The target is a DUF4189 domain-containing protein from Xanthomonas.

Target sequence: MPPDQSAQQQASRPLGKWIKTWGAVAMGEVGLARDYGVSTGKLSKKEAEQDALARCSKNGAANCQVGLAYFNQCVAVGEPQVEGRPDLMGTVSFNGEGSLEKAISSAQAGCEKKNPQNSCKVIYKACTDQVFKKF

Starting nanobody, numbered sequentially along the chain: EVQLVESGGGLVQPGGSLRLSCAASGSIINKYIQAWYRQAPGKGRELVAGINYEGSTIYADSVKGRFTISRDNAKNTLYLQMNSLRPEDTAVYYCAFRDRMISPTSNDPYWGQGTLVTVSS

Computed backbone of the complex, before any changes:
């Protein structure tokens, strides 16, 4: 462990600060398939949601809606499957947690609860990053 | 809040045809993604065909060219025309509707009770 130097040093002037960020996941439909837009590293909820919706729509998906916006945490998305393909009638589970491991397990469990006759697959997992902003 | 009732199943010889119907208790115009699924004894549920509110369709590879999904919005009825039937098409067939306007995290689809199709000599 580095030695404690606080008693012999003045506090340095900070050059900036780390800013917690937002992410979001949006889901839409391309024909009879689902498609997703994901966003990370945004400084506001609104920016994250708008970016996720825009990315979803850019892929040609219709009826894009935000599934989850999340702040300074991890997310996972559980998708029900039928014969190795996304189930058109299934309910997608969006879960945010303080760690990636918890997000994955919550998304898997949430998907299985909402879709008791399906297997479920975690199709997206991510954590937000902090960004450094200079003063 | 919508009820679905399948009909038109039965016993048919290989090469024959059947038309399945799925009558809905309320208006279906521009509200639902609709699909037919089937489940054979001892097997998992399989998507057969789907149609969205804009009329785009998808088919399982095993039925493409033989089955046609369609609907009659005035009669609130979904159809599956099944031609060139094979023994492997034997299954209970279900219709299912998913509301296009419900949030992706709170959508519960409606299911019918199923109609049995048996393809056998």
């Amino acid at each position: 462990m580095p030695p404690d130097q606080s008693a012999q040093q003045q506090a340095s002037r900070p050059l900036g600060k780390w800013i917690k960020t937002w992410g979001a996941v949006a889901m839409g439909e391309v024909g009879l398939a689902r498609d997703y837009g994901v966003s990370t590293g945004k400084l506001s909820k609104k920016e994250a949601e708008q970016d996720a919706l825009a990315r979803c729509s850019k892929n040609g998906a219709a009826n894009c809606q935000v599934g989850l916006a999340y702040f300074n945490q991890c997310v996972a998305v559980g998708e029900p499957q039928v014969e190795g393909r996304p189930d058109l009638m299934g309910t997608v589970s969006f879960n945010g947690e303080g760690s990636l491991e918890k997000a994955i397990s919550s998304a898997q469990a949430g998907c299985e609860k909402k879709n008791p006759q399906n297997s479920c697959k975690v199709i997206y997992k991510a954590c937000t990053d902090q960004v450094f902003k200079k003063f | 809040e919508v009820q679905l009732v399948e009909s038109g199943g039965g016993l048919v010889q290989p090469g024959g045809s059947l038309r399945l119907s799925c009558a809905a208790s309320g208006s279906i115009i521009n509200k639902y993604i609709q699909a037919w699924y089937r489940q054979a004894p001892g097997k998992g549920r399989e998507l057969v065909a789907g149609i969205n509110y804009e009329g785009s369709t998808i088919y399982a590879d095993s039925v493409k060219g033989r089955f046609t999904i369609s609907r009659d919005n005035a009669k609130n009825t979904l159809y599956l025309q099944m031609n060139s039937l094979r023994p492997e098409d034997t299954a209970v067939y279900y219709c299912a509707f998913r509301d296009r306007m419900i949030s992706p995290t709170s959508n519960d689809p409606y299911w019918g009770q199923g109609t049995l199709v048996t393809v056998s000599s």

All structures and binding effects described here are predicted by computation, and none has been measured.

## Variant 1: N52T/T105I

N52T/T105I is expected to weaken binding relative to the starting design, which is the first baseline. The binder's Asn52, in CDR2, hydrogen bonds to the backbone of target Gly31 and rests against target Leu32, while Thr105 in CDR3 has no stable partner. The variant cannot be placed reliably on the target. Threonine may be too short to make the asparagine's bond, though either change could be responsible. Neither is kept.

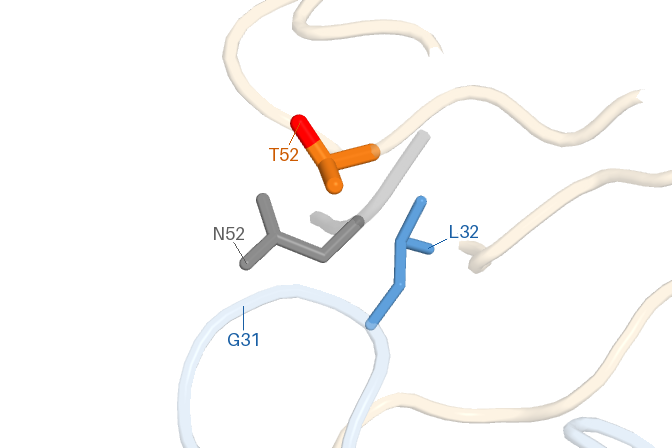
N52T beside target Gly31 and Leu32, with the old side chain in gray, the new one in orange and target residues in blue. Throughout, dashed lines are the polar contacts of just the one model drawn; only those that persist from model to model count as bonds in the text.

## Variant 2: R98L/T105I

Predicted binding with R98L/T105I worsens. The binder's Arg98, in CDR3, forms a salt bridge with target Glu29, hydrogen bonds to the Leu88 backbone and lies against Met89, despite the like charge of target Arg34 nearby. Leucine can make neither polar interaction, which may explain why no dependable complex emerges. However, T105I is present in both variants so far and could contribute. The baseline stays.

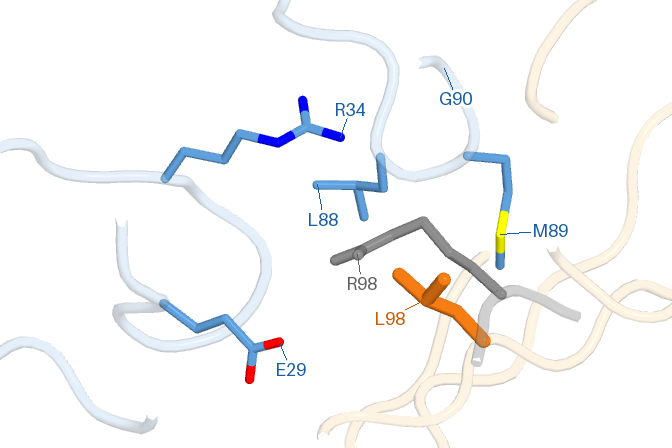
R98L with target Glu29, Arg34, Leu88, Met89 and Gly90.

## Variant 3: Q34K/I58E

Status of Q34K/I58E: predicted affinity improved over the baseline. In CDR2, Glu58 keeps the isoleucine's contact with target Leu32 and adds a salt bridge to target Arg85. In CDR1, Lys34 only grazes target Met89, as the glutamine did, while the binder's Ile33 now settles against that methionine. The new charge pair is the likeliest source of the gain, although it is not tested alone. Both changes enter the baseline.

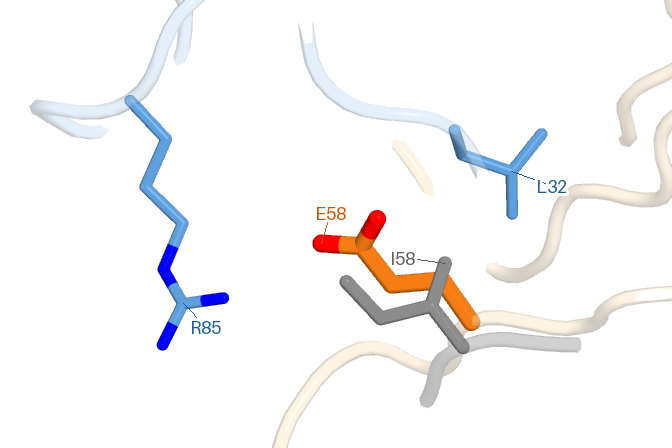
I58E with target Leu32 and Arg85.

## Variant 4: S56G/T57Y

If S56G/T57Y goes ahead, the baseline is predicted to be by far the better binder. Ser56 and Thr57 of CDR2 only brush target Leu32, and the variant has no well-defined position on the target. Such light contacts do not explain so large a loss. A flexible glycine beside a bulky tyrosine might disturb the loop that presents the binder's Asn52 and Glu58. Both changes are dropped.

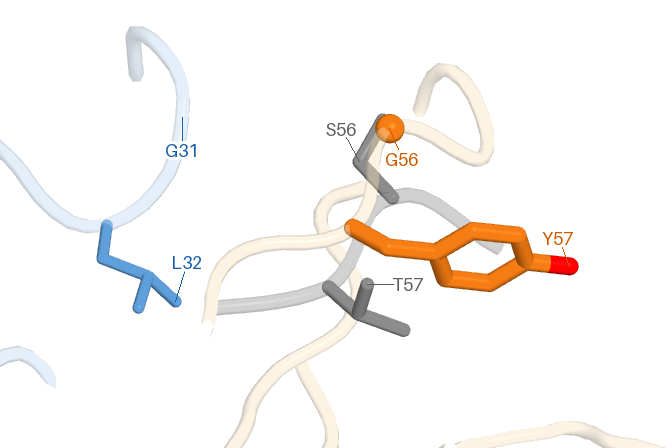
S56G/T57Y near target Gly31 and Leu32.

## Variant 5: N52M/M101E

For N52M/M101E, the predicted outcome is a large loss of affinity. Methionine at binder position 52 cannot reproduce the side-chain hydrogen bond to target Gly31. In CDR3, Met101 lies against target Glu29 and Arg34, so a glutamate there would meet a like charge as well as an opposite one. Either change could be costly, and the modelled arrangement is too uncertain to tell which. The baseline is unchanged.

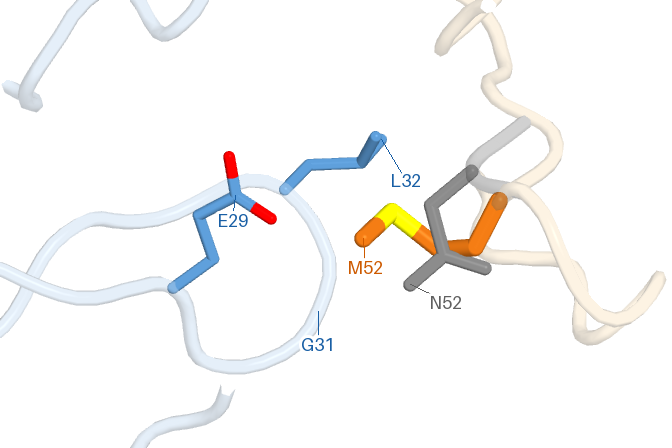
N52M with target Glu29, Gly31 and Leu32.

## Variant 6: I51Y

I51Y is expected to weaken binding sharply. Ile51 of CDR2 makes only glancing contact with target Leu32, yet this single change leaves no trustworthy binding geometry. In nanobodies this residue commonly points into the fold, so a large aromatic ring may displace the loop, including the neighbouring Asn52. The isoleucine stays.

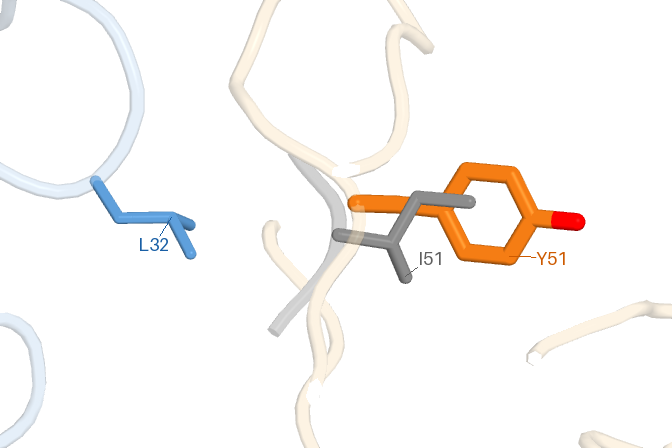
I51Y near target Leu32.

## Variant 7: N52H/P104M/P109W

Modelled binding with N52H/P104M/P109W worsens greatly. In the baseline, Asn52 bonds to target Gly31, Pro104 skims target Val66, and Pro109 sits against target Met89. The variant enlarges all three side chains and removes two prolines that may stiffen CDR3. Crowding and a looser loop are both plausible, but no reliable complex is available to distinguish them. None of the changes is kept.

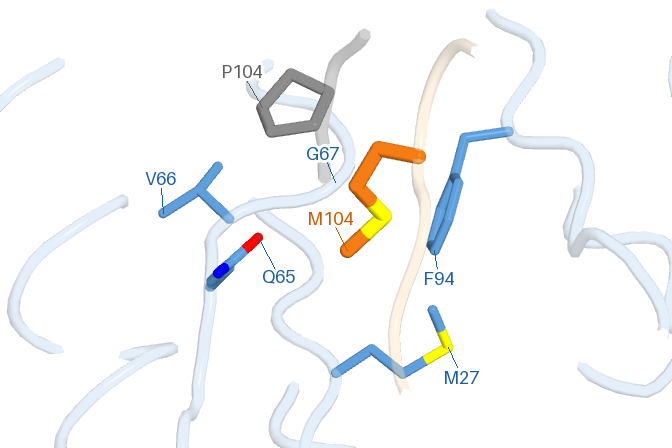
P104M with target Met27, Gln65, Val66, Gly67 and Phe94.

## Variant 8: I33W/I102M

Status of I33W/I102M: predicted affinity greatly diminished versus the baseline. Ile33 in CDR1 contacts target Met89, and Ile102 in CDR3 contacts target Met27. Both replacements are hydrophobic, but their shapes differ from isoleucine, and the variant finds no convincing fit. The tryptophan may be too large for the space beside Met89, though its effect cannot be separated from that of I102M. Both are discarded.

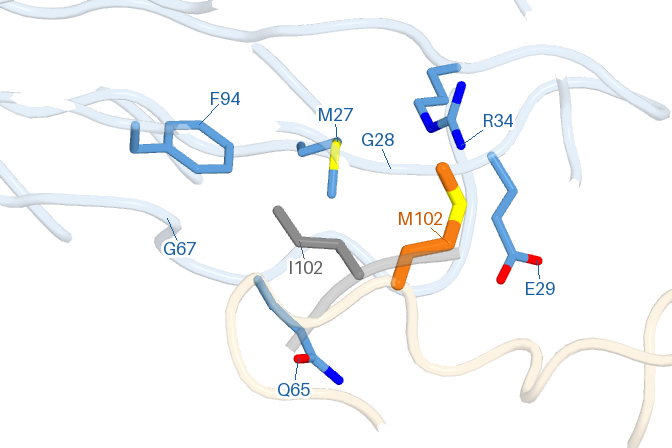
I102M with nearby target residues, including Met27, Glu29, Arg34, Gln65 and Phe94.

## Variant 9: P109S

If P109S goes ahead, the baseline is expected to be roughly matched as a binder. Serine at this CDR3 position lies against target Met89 just as proline does, and the binder's Arg98 regains its hydrogen bond to the target's Leu88 backbone. The proline ring therefore seems dispensable, but the serine makes no polar contact of its own in this model. The baseline keeps Pro109.

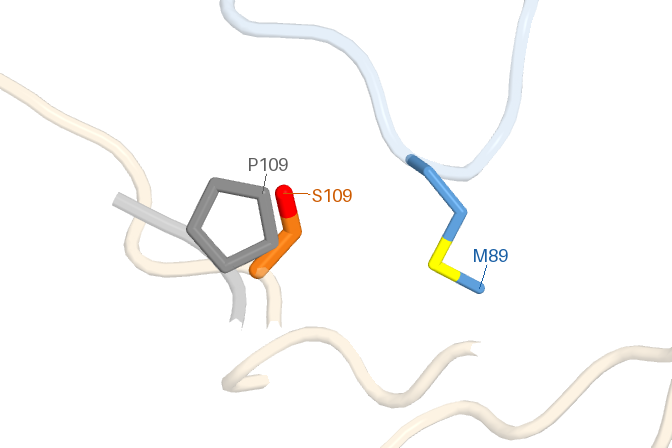
P109S beside target Met89.

## Variant 10: A35M/I102Y

For A35M/I102Y, the prediction is a steep loss of affinity. Ala35 of CDR1 sits at the fringe of target Met89, and Ile102 leans on target Met27. With both side chains enlarged, the binder's placement becomes uncertain. Lack of room at either site would explain this, but neither change is isolated. The baseline stands.

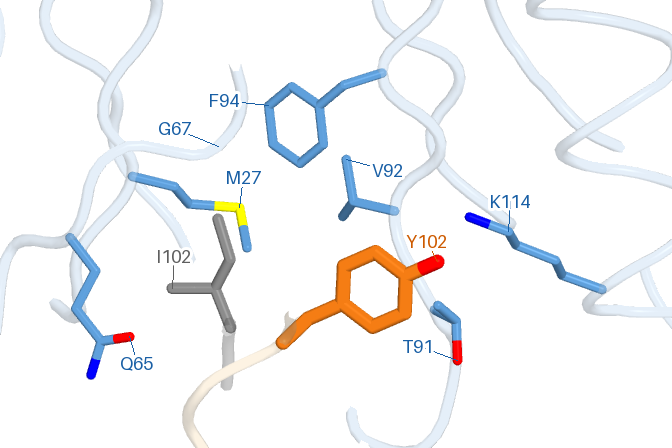
I102Y, with the variant laid onto the earlier design's pose, near target residues including Met27, Gln65, Thr91 and Phe94.

## Variant 11: K31I/I102T/D108K

K31I/I102T/D108K is expected to improve binding. Binder positions 31 in CDR1 and 108 in CDR3 have no lasting target contact before or after. Thr102 gives up the isoleucine's contact with target Met27 and only grazes Gln65.

The gains appear elsewhere. The binder's Ile33 reaches target Leu32, and Arg98 recovers its salt bridge to Glu29 and its bond to the Leu88 backbone, although binder Tyr53 loses a hydrogen bond to target Asn63. A smaller residue at 102 may let CDR3 seat better, but no single change can be credited. All three join the baseline.

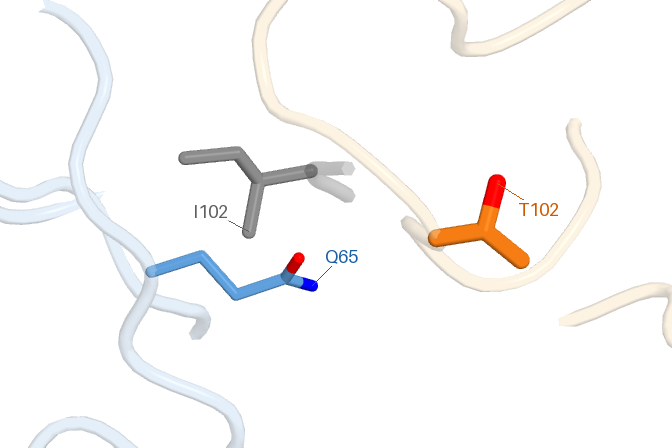
I102T near target Gln65, with the old binder laid onto the new pose.

## Variant 12: I51L/S103P/N107L

Predicted binding with I51L/S103P/N107L worsens. Binder positions 51 and 103 keep their faint contacts with target Leu32 and Gln65, respectively. Asn107 in CDR3 hydrogen bonds to the target's Gly90 backbone and lies against Thr91, whereas leucine loses the bond and hardly reaches Thr91.

The binder's Met101 also loses its backbone bond to target Asn63, and Pro104 leaves target Gln65 and Gly67. The missing amide and a loop reshaped by the new proline could both contribute. The changes are dropped.

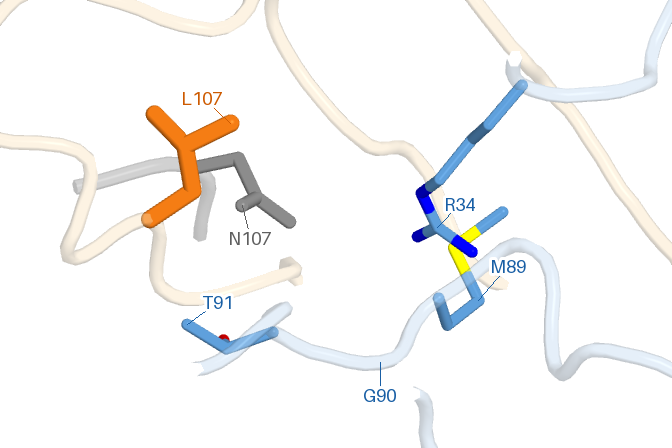
N107L with target Arg34, Met89, Gly90 and Thr91.

## Variant 13: I33M/S103L

Status of I33M/S103L: predicted affinity about the same as the baseline's. The binder's Met33 keeps contact with target Leu32 and Met89 and extends to Leu88, which binder Tyr32 and Arg98 also lie against. Leu103, like the serine, only skirts target Gln65.

Meanwhile, binder Leu47 leaves target Leu88, Met101 loses its backbone bonds to target Asn63 and Gln65, and binder Glu46 approaches the like-charged target Glu83. Gains and losses appear to cancel, and the baseline is retained.

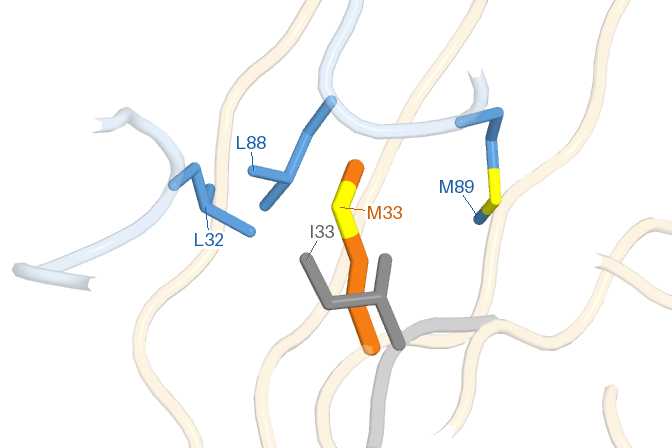
I33M with target Leu32, Leu88 and Met89.

## Variant 14: N52Y

If N52Y goes ahead, the baseline is predicted to remain much the stronger binder. Tyrosine lies against target Gly31 and Leu32 but loses the asparagine's hydrogen bond to the Gly31 backbone. In the framework, Leu47 loses contact with target Leu88, and Glu46 draws near the negative charge of target Glu83.

This change isolates position 52, and it agrees with the losing variants that carried threonine, methionine or histidine there. The site seems to need a compact amide aimed at the target backbone. Asn52 stays.

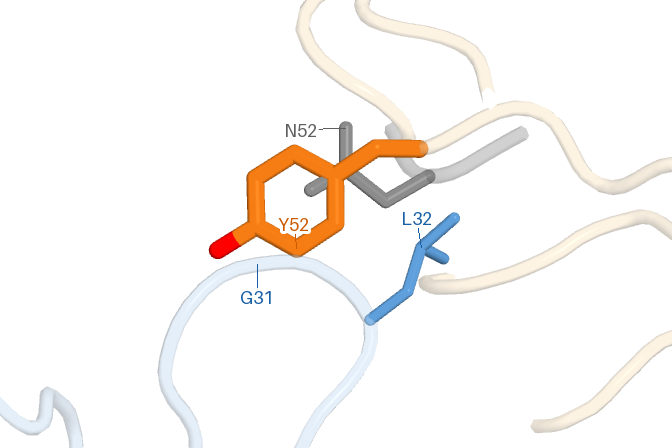
N52Y with target Gly31 and Leu32.

## Variant 15: P109S

For P109S on the current baseline, the predicted outcome is a gain of affinity. Ser109 keeps the proline's contact with target Met89 and now also hydrogen bonds to that residue's backbone, which proline has no donor to do. The backbone of binder Thr105 gains a bond to target Lys114.

The same change was neutral in variant 9, before K31I/I102T/D108K. Those changes may have positioned CDR3 so that the serine can reach its partner. P109S is carried forward.

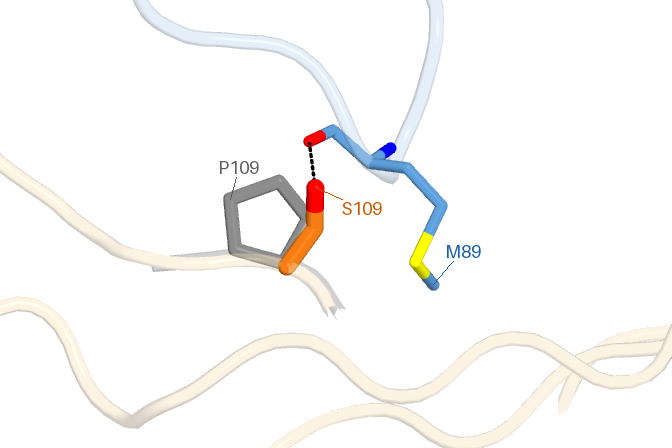
P109S beside target Met89.

## Variant 16: Y53T

Y53T is expected to leave binding essentially as is. Neither tyrosine nor threonine at this CDR2 position holds a consistent contact with the target. The binder's Tyr37 and Glu58 lose packing against target Asp87 and Leu32, respectively, with little apparent cost. The aromatic ring seems unnecessary here, but the baseline keeps Tyr53.

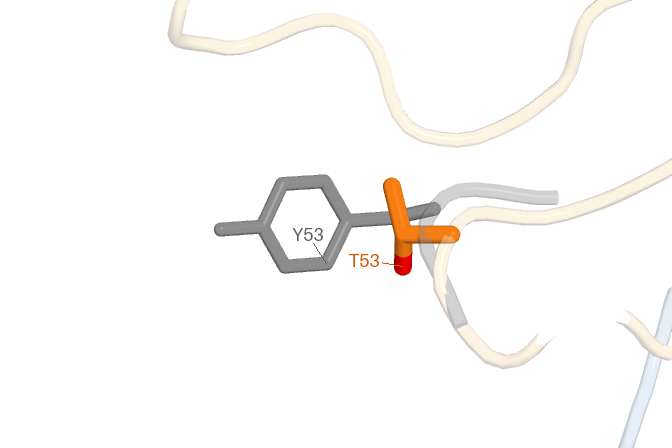
Y53T, with no target residue close enough to be drawn.

## Variant 17: T102S/N107T

Modelled binding with T102S/N107T holds. Ser102 grazes target Gln65 as the threonine does. Asn107 hydrogen bonds to target Thr91 and rests against it, while Thr107 keeps a bond to that residue through its own backbone. Binder Tyr37 loses packing against target Asp87. Small polar residues appear to be tolerated at both CDR3 positions, but neither change is adopted.

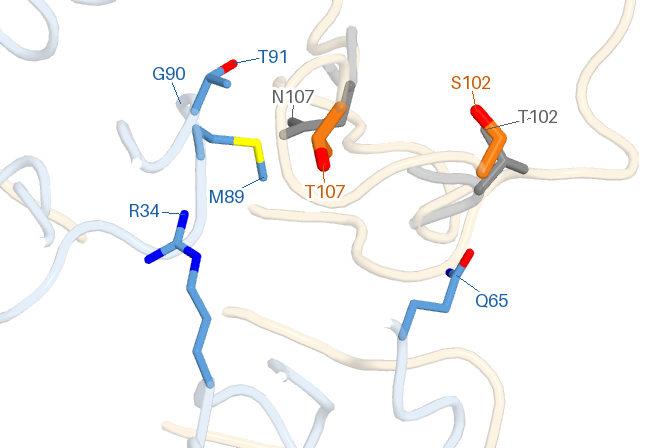
T102S/N107T with target Arg34, Gln65, Met89, Gly90 and Thr91.

## What the predictions favor

The best design overall is variant 15, which carries K31I/Q34K/I58E/I102T/D108K/P109S. It is predicted to bind far better than the starting nanobody, and its interface is modelled with confidence.

Final sequence: EVQLVESGGGLVQPGGSLRLSCAASGSIINIYIKAWYRQAPGKGRELVAGINYEGSTEYADSVKGRFTISRDNAKNTLYLQMNSLRPEDTAVYYCAFRDRMTSPTSNKSYWGQGTLVTVSS

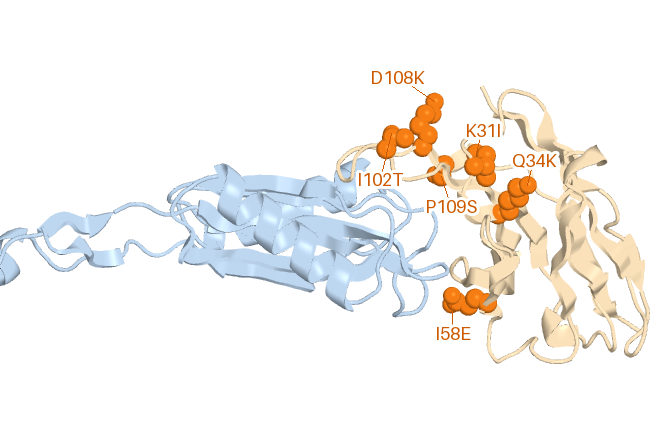
The whole final complex, with the target in pale blue, the binder in pale orange and the side chains that differ from the start as orange spheres.

The predictions favor a binder that encloses target Met89 and covers Leu88 and Leu32. Binder Ile33, Tyr37, Leu47, Ala96 and Trp111 supply this largely nonpolar surface. Charged partners surround it: binder Arg98 pairs with target Glu29, Glu58 with Arg85, and Arg45 with Asp87, which also accepts a hydrogen bond from binder Tyr37.

Exposed target backbone calls for well-placed donors. Binder Asn52 and Tyr32 bond to Gly31, Arg98 to Leu88, and Ser109 to Met89, the last only in the later CDR3 setting. Along that loop, Met101 covers target Met27 and bonds through its backbone to Asn63 and Gln65, Pro104 and Thr105 lie on target Phe94, and Asn107 engages Thr91. Small polar side chains suit binder positions 102 and 107.

The clearest changes to avoid are replacing the binder's Asn52 and putting tyrosine at position 51. Evidence from combined changes also argues, less firmly, against removing the charge at 98, altering 56 and 57 together, placing leucine at 107, or introducing bulky side chains at 35, 102 or 109 or tryptophan at 33.